Researcher: What are the target and the starting binder?

Modeller: The target is a DUF3592 domain-containing protein from Chitinophagaceae, and the binder is a nanobody. Residues are numbered sequentially along each chain.

Target sequence: MQDKAINKYIKYILFGGILLGITYMFFTGRIMSEKLKEKGVYKLGIISDIRNGKNGALHTCNYIYHGESFTTKFTAAGLGLQKGNLIFINFLPSDPKVCNPLYEIKVPPCLTIESSPEEGWKKLPPDTCR

Starting nanobody sequence: EVQLVESGGGLVQAGESLRLSCAASGSIFKLAATGWYRQPPGKQREGVAAILGDDITDYAESVKGRFAISKANAKNTVYLQMNSLRPEDTAVYYCKVDDGDDDYWGQGTQVTVSS

The predicted pose of the binder on its target:
């Protein structure tokens, strides 16, 4: 009976630890998403590689901020992107590894990588290309 | 597996130039963001220069106009040309490769600039 009670306590502690971990991850994810919406900037990133796979194509995208380069990856199908194409990246200036590659937003065709301001846009630029 | 080897550091006088090299092995060099960092004595590591693809570059404000980053894809090597060196450029210089999942760092090369 003592071993049964100890096993019950161990199960209860492990379950509680899992729930606390999930709760922590949920709140930290919400905090980061809100920081990105409030304090994030937009810059153009460049697709450096696309590798086809079983569940879509893995895209590698690079972007630069203040002398530092960053890489993000995403898997998607049917985008029609090629190496050298541009996408918008939303990221935190304080921690640019925290980013959201906005691959479903069409980049206006007149924009180039140099079109991004050094500090980035606060809002996505409008499509004013002729 | 990615391995990074820096070279080209040394002792120079203020106003002189050095060229650092970082040779990368493995398949991800052409695909990953690459750049140079430095750690001055008693300070935290800081970004110096970055390159995307072959020719899209950015620099820390303190080195802009003096340093130039470039890449030789045939040699899997990234370079840092450092001109008009100052005593405050004294640091251990590291190259970094960021493949989106992991950061890979070289072991560093010492650059010392005497007045």

Researcher: What does the site look like?

Modeller: It is mostly strands, with a helix and loops at the edge. The target offers nonpolar Ile46, Ile64 and Ile113, polar Asn62 and Ser69, and charges of both signs: Lys43, Lys73 and Lys83 against Glu68, Glu114 and Glu118. In the starting model, binder Leu52 covers Ile46, Asn62, Tyr63 and Ile64, while binder Lys64 pairs with target Glu118. The structures and binding effects discussed here are all computed; none has been measured.

Researcher: The first step joins L31N and D58A, both in binder loops. Is the variant likely to gain or lose affinity?

Modeller: Likely to lose affinity, by prediction, so the template stays. Leu31 rests on target Asp49. Asp58 touches Ile64 and hydrogen-bonds to the backbone of His66 and Gly67, though it sits near the like-charged Glu118. Alanine cannot make those side-chain hydrogen bonds, a possible reason for the drop. The variant's own interface isn't modelled reliably.

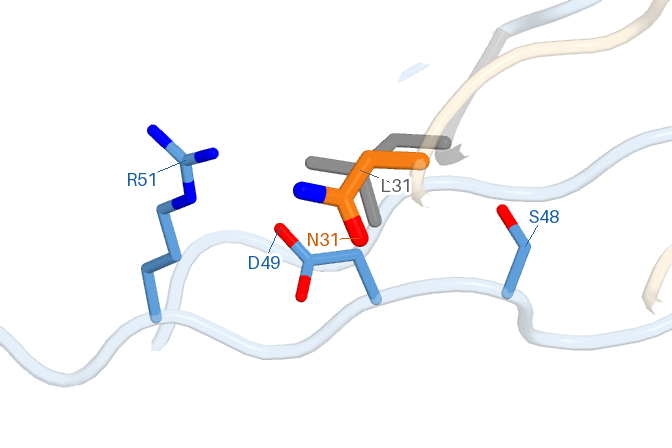
Close-up of L31N, with the old side chain gray, the new one orange, and target Ser48, Asp49 and Arg51 blue. Each close-up shows one of several predicted models, with close polar atoms joined by dashes; only those that persist from model to model count as bonds in the text.

Researcher: Next is A33V, a small enlargement in CDR1. Does it make a better or a worse binder?

Modeller: A worse binder, as modelled; the template is unchanged. Ala33 nestles against target Ser69 and Phe70, and its backbone hydrogen-bonds to Thr71. Valine's extra bulk may be hard to fit there, but no dependable model shows where it goes.

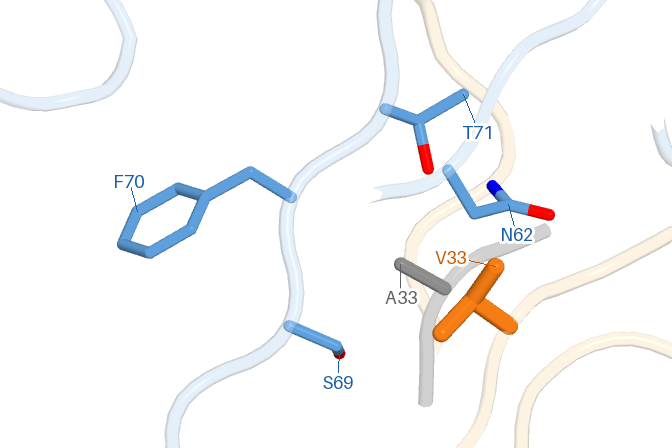
Close-up of A33V, with target Asn62, Ser69, Phe70 and Thr71.

Researcher: Now D55S and D101A together, each removing an acid. Which direction does binding move?

Modeller: Upward, in the prediction, and both mutations enter the template. Asp55 has no lasting contact, whereas Ser55 hydrogen-bonds to target Glu114. Asp101 gives up a salt bridge with Lys73, leaving Ala101 only lightly touching Arg51 and Lys73. Leu52 also reaches Ile113. Taking a negative charge away from Glu114 may help, but the two mutations can't be credited separately.

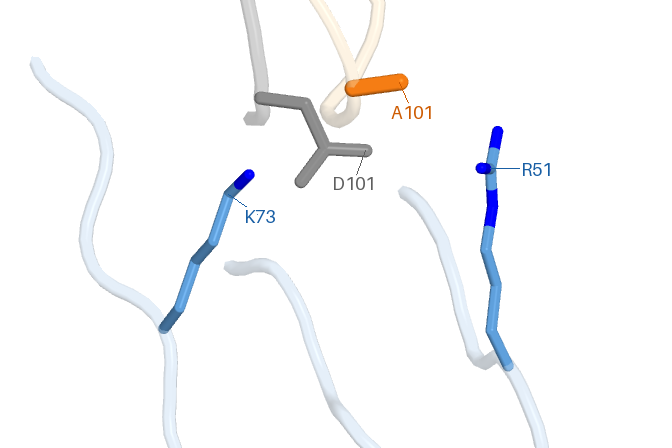
Close-up of D101A, the old binder laid onto the new pose, with target Arg51 and Lys73.

Researcher: The next step changes three CDR2 positions: G53Y, T57Q and D58I. Would this gain or lose affinity?

Modeller: Likely to lose a great deal of affinity, by prediction; the template stays. Gly53 has no steady contact and Thr57 only grazes Ile64. Asp58 does more, touching Ile64, Tyr65 and His66 and hydrogen-bonding to the His66 backbone. Isoleucine has no polar group to replace that bond, which may contribute. The new contacts can't be read with confidence.

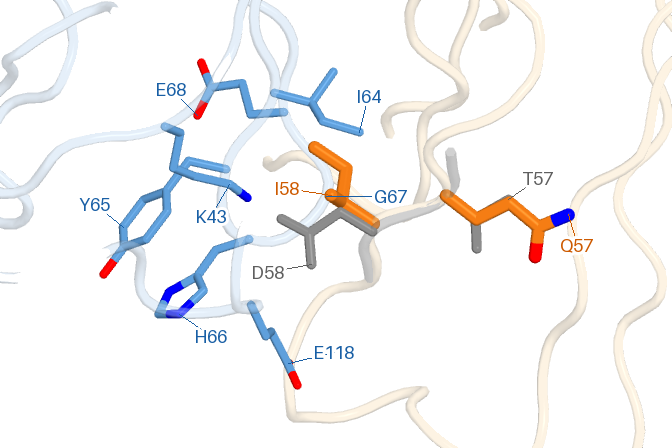
Close-up of D58I and T57Q, the variant laid onto the earlier design's pose, with target Lys43, Ile64, Tyr65, His66, Gly67, Glu68 and Glu118.

Researcher: A33L and A101L both turn alanine into leucine. Better or worse binder?

Modeller: A much worse binder, as predicted, and neither is kept. In the template Ala33 now lies against Asn62, while Ala101 makes only light contact with Arg51 and Lys73. Leucine is much larger, so crowding is a plausible cause, but the variant has no trustworthy pose to confirm it.

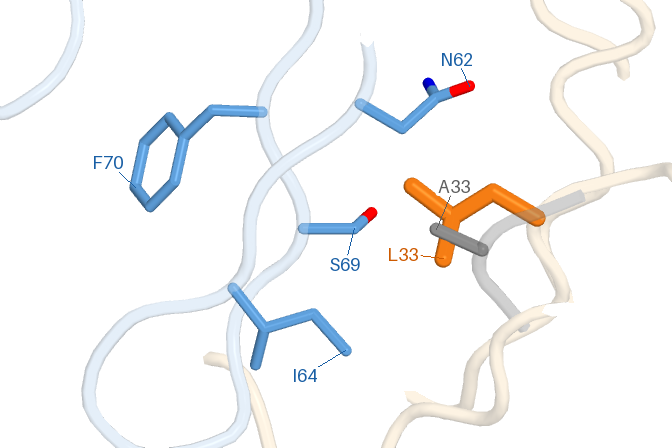
Close-up of A33L, with target Asn62, Ile64, Ser69 and Phe70.

Researcher: What about aromatic rings, with L31Y and L52F? Which way does binding move?

Modeller: Sharply downward, in the model, so the template holds. Leu31 now sits on Lys83, and Leu52 covers Ile46, Asn62, Ile64 and Ile113. A flat, rigid phenylalanine may not fill leucine's place among those residues. Where either ring settles is uncertain, and the loss can't be assigned to one of them.

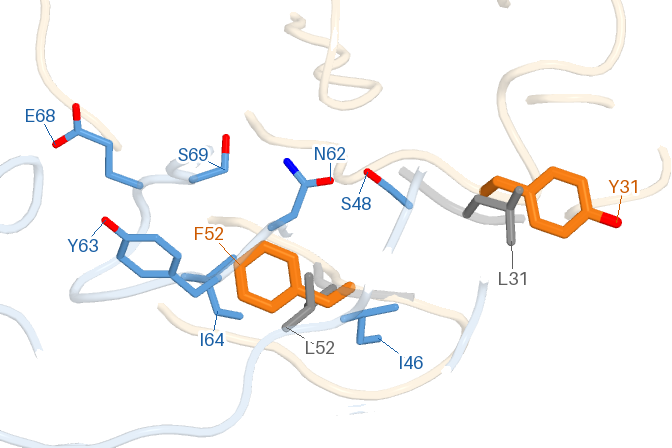
Close-up of L52F and L31Y, the variant laid onto the earlier design's pose, with target Ile46, Ser48, Asn62, Tyr63, Ile64, Glu68 and Ser69.

Researcher: The following step combines L31N, L52Y and G53Q. Is affinity likely to rise or fall?

Modeller: Likely to fall far, by prediction; nothing is carried forward. The template contacts are the same: Leu31 on Lys83, Leu52 on its three isoleucines and Asn62, Gly53 on nothing steady. Tyrosine brings a polar hydroxyl to a largely nonpolar patch, a possible cost. Again, the replacement contacts remain unresolved.

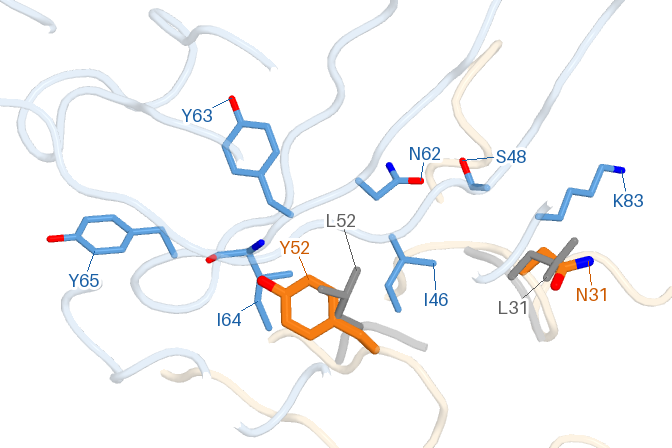
Close-up of L52Y and L31N, the variant laid onto the earlier design's pose, with target Ile46, Ser48, Asn62, Tyr63, Ile64, Tyr65 and Lys83.

Researcher: D99A is a single mutation in CDR3. Better or worse binder?

Modeller: A much better binder, as modelled, and D99A joins the template. The contacts don't explain it: neither Asp99 nor Ala99 holds a steady target contact, and the neighbouring Gly100 even loses a backbone hydrogen bond to Thr60. One possibility is that an unpaired negative charge in an acid-rich loop was a burden.

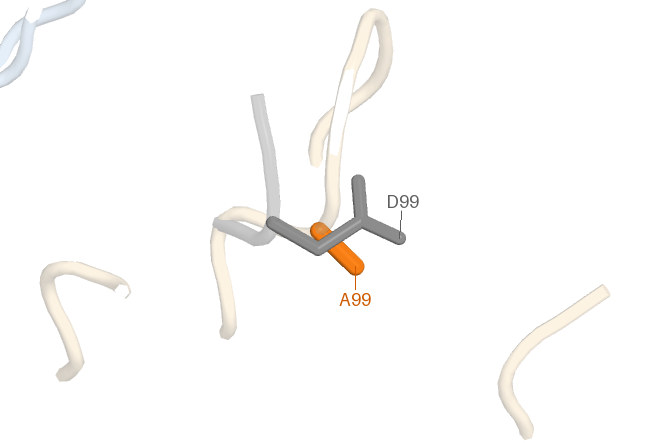
Close-up of D99A, where no target residue is close enough to be drawn.

Researcher: On that template, L31G trims one CDR1 side chain while A33V enlarges another. Which direction does binding move?

Modeller: Far downward, in the prediction, and the template stays. Leu31 covers Ser48, Lys83 and Gly84; glycine has no side chain to do so. Ala33 rests on Asn62, where valine is bulkier. Either change could hurt, and without a reliable pose they can't be separated here.

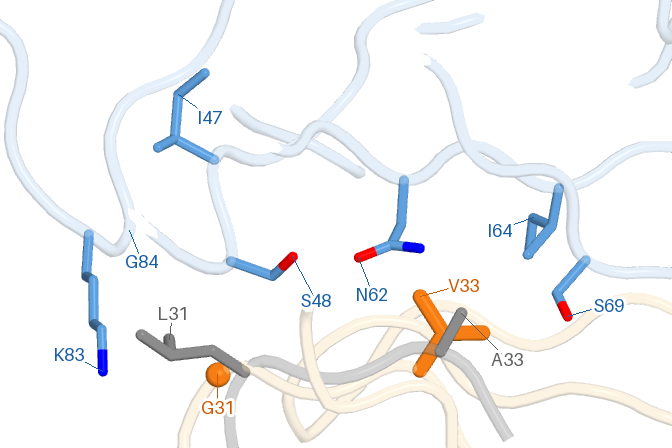
Close-up of A33V and L31G, with target Ile47, Ser48, Asn62, Ile64, Ser69, Lys83 and Gly84.

Researcher: Then A33V alone, on the same template. Does it gain or lose affinity?

Modeller: Likely to lose much affinity, by prediction, so Ala33 remains. Here the pose is readable. Val33 keeps Asn62 and adds Ser69, but contacts elsewhere disappear: Val48's backbone bond to Gly67's backbone, Ala50 against Glu68, and Leu52 against Tyr63. Asp58 does gain a hydrogen bond to the Tyr65 backbone. The added bulk may disturb its neighbours more than its own contact repays.

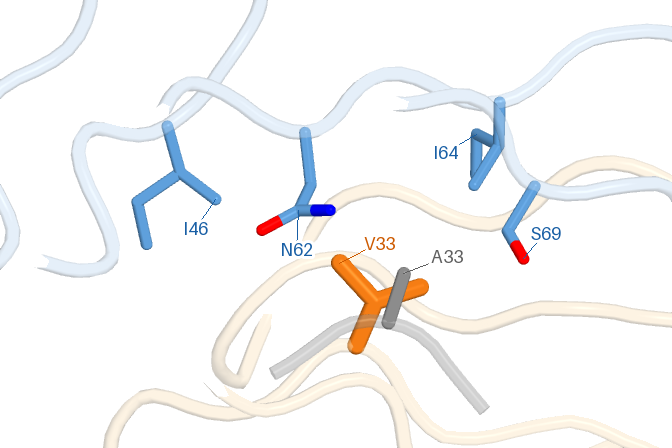
Close-up of A33V, with target Ile46, Asn62, Ile64 and Ser69.

Researcher: F29S and I56A both replace large nonpolar residues. Better or worse binder?

Modeller: A better binder, as predicted, and both mutations are kept. Position 29 has no steady contact before or after. Ile56 touches Ile113 and Glu114; Ala56 keeps only Ile113, while Ser55 now packs against Glu114. The smaller alanine may leave room for that, though the gain belongs to the pair.

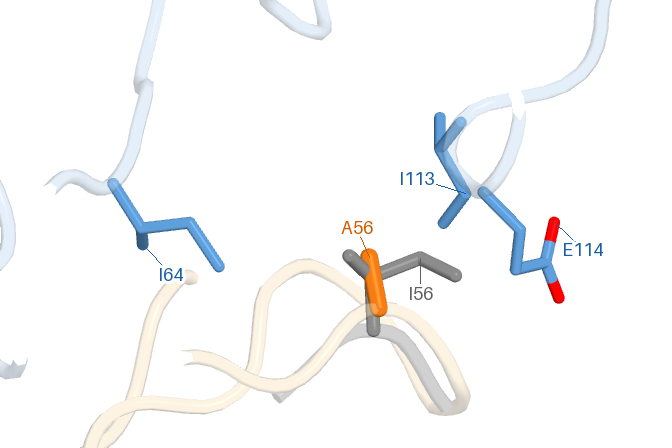
Close-up of I56A, with target Ile64, Ile113 and Glu114.

Researcher: Now L31G returns, this time with D98T in CDR3. Which way does binding go?

Modeller: Nowhere, in the model; it stays about flat and the template is unchanged. Leu31's contact with Lys83 gives way to a hydrogen bond from Gly31's backbone to Asn62. Asp98's hydrogen bond to Ser69 gives way to Thr98 packing on Asn62. Gly100's backbone also bonds to Ser48. New contacts may simply offset the lost ones.

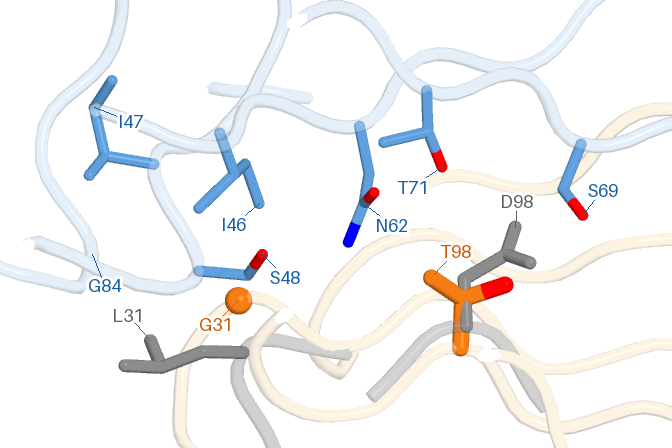
Close-up of L31G and D98T, with target Ile46, Ile47, Ser48, Asn62, Ser69, Thr71 and Gly84.

Researcher: L52F, D58N and K96S come together next. Gain or loss of affinity?

Modeller: Likely a large loss, by prediction; the template stays. Leu52 covers the isoleucine patch, Asp58 forms a salt bridge with Lys43, and Lys96 hydrogen-bonds to the Ser69 backbone. Asparagine is neutral, so it cannot keep the salt bridge, one plausible cost among three changes. The variant's pose is too uncertain to apportion blame.

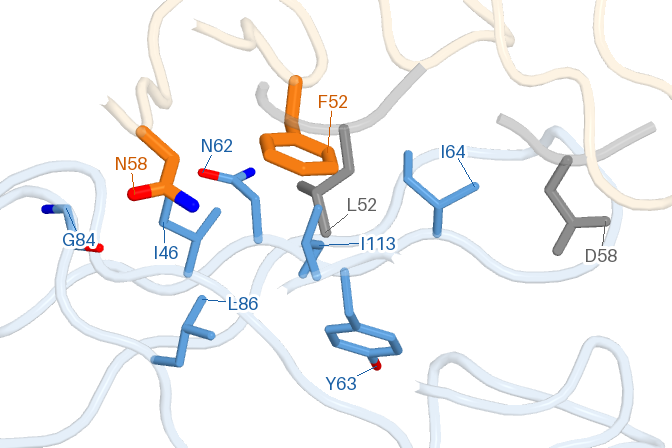
Close-up of L52F and D58N, with target Ile46, Asn62, Tyr63, Ile64, Gly84, Leu86 and Ile113.

Researcher: And A33V paired with D98T? Better or worse?

Modeller: Neither, as modelled; it stays comparable, and the template is retained. Val33 touches Asn62 and Ser69, while Thr98 only brushes Asn62 and gives up Asp98's bond to Ser69. Tyr37 gains a hydrogen bond to Ser69 and Gly100's backbone one to Ser48, but Ala101's backbone loses Lys73. D98T may offset valine's cost, since A33V alone did badly on an earlier template.

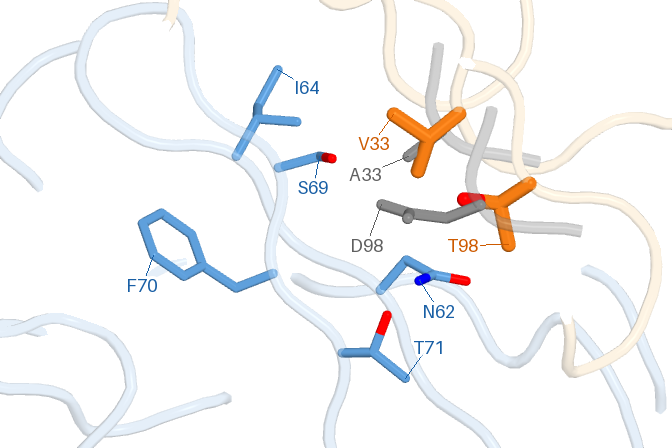
Close-up of A33V and D98T, with target Asn62, Ile64, Ser69, Phe70 and Thr71.

Researcher: L31G, T34M and D98S form the next step. Which direction does binding move?

Modeller: Upward, in the prediction, and all three enter the template. The backbones of Gly31 and Ser98 both hydrogen-bond to Asn62, replacing Leu31's contact with Lys83 and Asp98's bond to Ser69. Ser29 and Gly100 gain bonds to Ser48, and Ala101 packs on Asp49. Position 34 has no steady contact either way. Losing Asp98's charge near Asp49 may help, but the mutations aren't isolated.

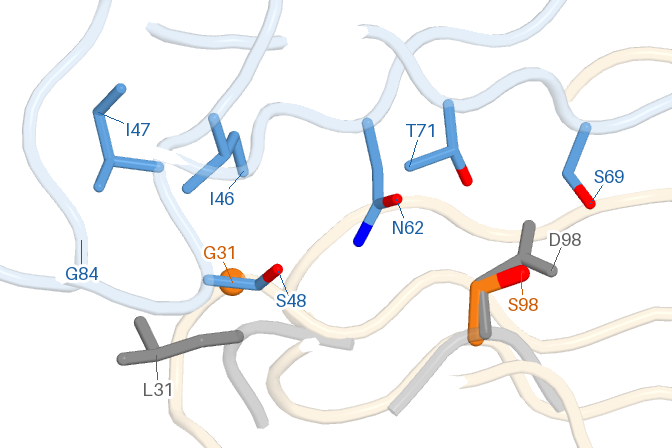
Close-up of L31G and D98S, with target Ile46, Ile47, Ser48, Asn62, Ser69, Thr71 and Gly84.

Researcher: From there, G31A and S55T each add a little bulk. Gain or loss?

Modeller: Likely neither; predicted affinity about holds, and the template stays. Ala31 keeps the backbone bond to Asn62 and adds contact with Ser48 and Lys83, but Ser29 loses its bond to the Ser48 backbone. Thr55 keeps serine's hydrogen bond and packing with Glu114, perhaps because both carry a hydroxyl.

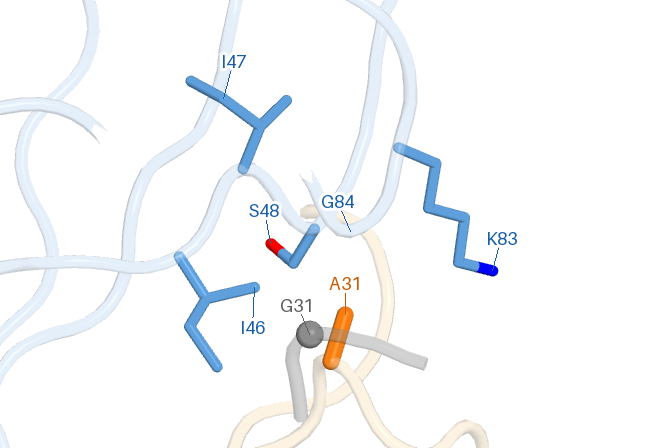
Close-up of G31A, with target Ile46, Ile47, Ser48, Lys83 and Gly84.

Researcher: Finally, A50L and L52I reshape the nonpolar part of CDR2. Better or worse binder?

Modeller: A far worse binder, as predicted, so neither is adopted. Ala50 sits on Ile64, and Leu52 spans Ile46, Asn62, Tyr63, Ile64 and Ile113. Leucine may be too bulky at 50, and isoleucine's different shape may suit 52 poorly. No dependable pose separates the two.

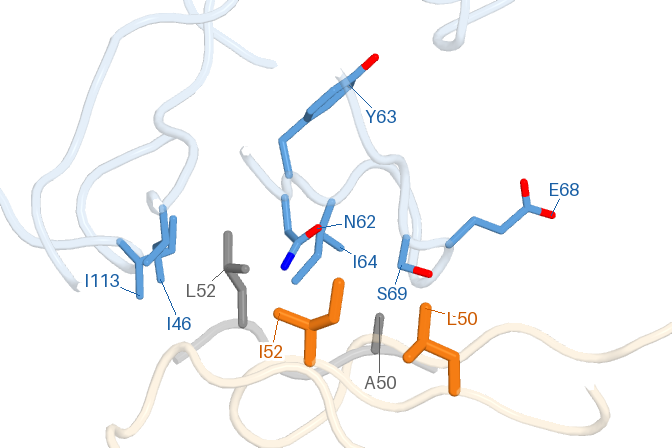
Close-up of L52I and A50L, with target Ile46, Asn62, Tyr63, Ile64, Glu68, Ser69 and Ile113.

Researcher: Which design stands as the overall best?

Modeller: The template that took in L31G, T34M and D98S. It also carries F29S, D55S, I56A, D99A and D101A, and is predicted to bind far better than the start.

Final nanobody sequence: EVQLVESGGGLVQAGESLRLSCAASGSISKGAAMGWYRQPPGKQREGVAAILGDSATDYAESVKGRFAISKANAKNTVYLQMNSLRPEDTAVYYCKVSAGADDYWGQGTQVTVSS

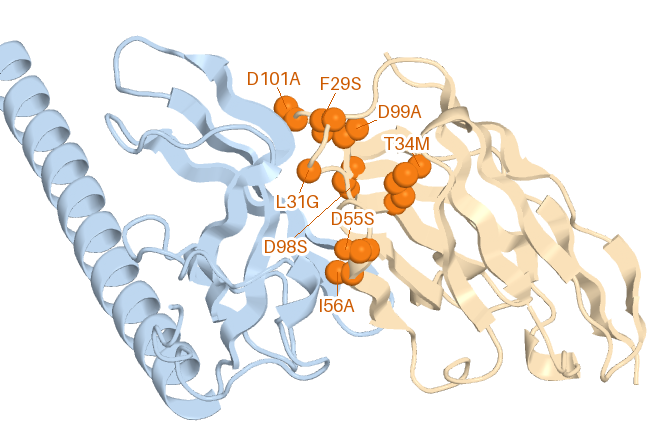
The whole final complex, target pale blue and binder pale orange, with the side chains that differ from the start as orange spheres.

Researcher: What does this target want from a binder?

Modeller: The predictions favor leucine at 52, over Ile46, Ile64 and Ile113; phenylalanine, tyrosine and isoleucine all fell there, though always in company. They favor keeping Asp58, which reaches Lys43 and the His66 backbone; alanine, isoleucine and asparagine fell, again alongside other changes. Ala33 should stay small: valine alone lost twice and only held level beside D98T.

Near Glu114, a small hydroxyl residue at 55 looks suitable, with alanine at 56 against Ile113. At 31, glycine or alanine can serve through the backbone bond to Asn62, but glycine did not rescue A33V. In CDR3, excess acid is the thing to avoid: D99A is the clearest single gain, while the benefits of D101A and D98S come from combinations. Lys64 facing Glu118 and Lys96 facing Ser69 look worth keeping, though neither has been tested alone.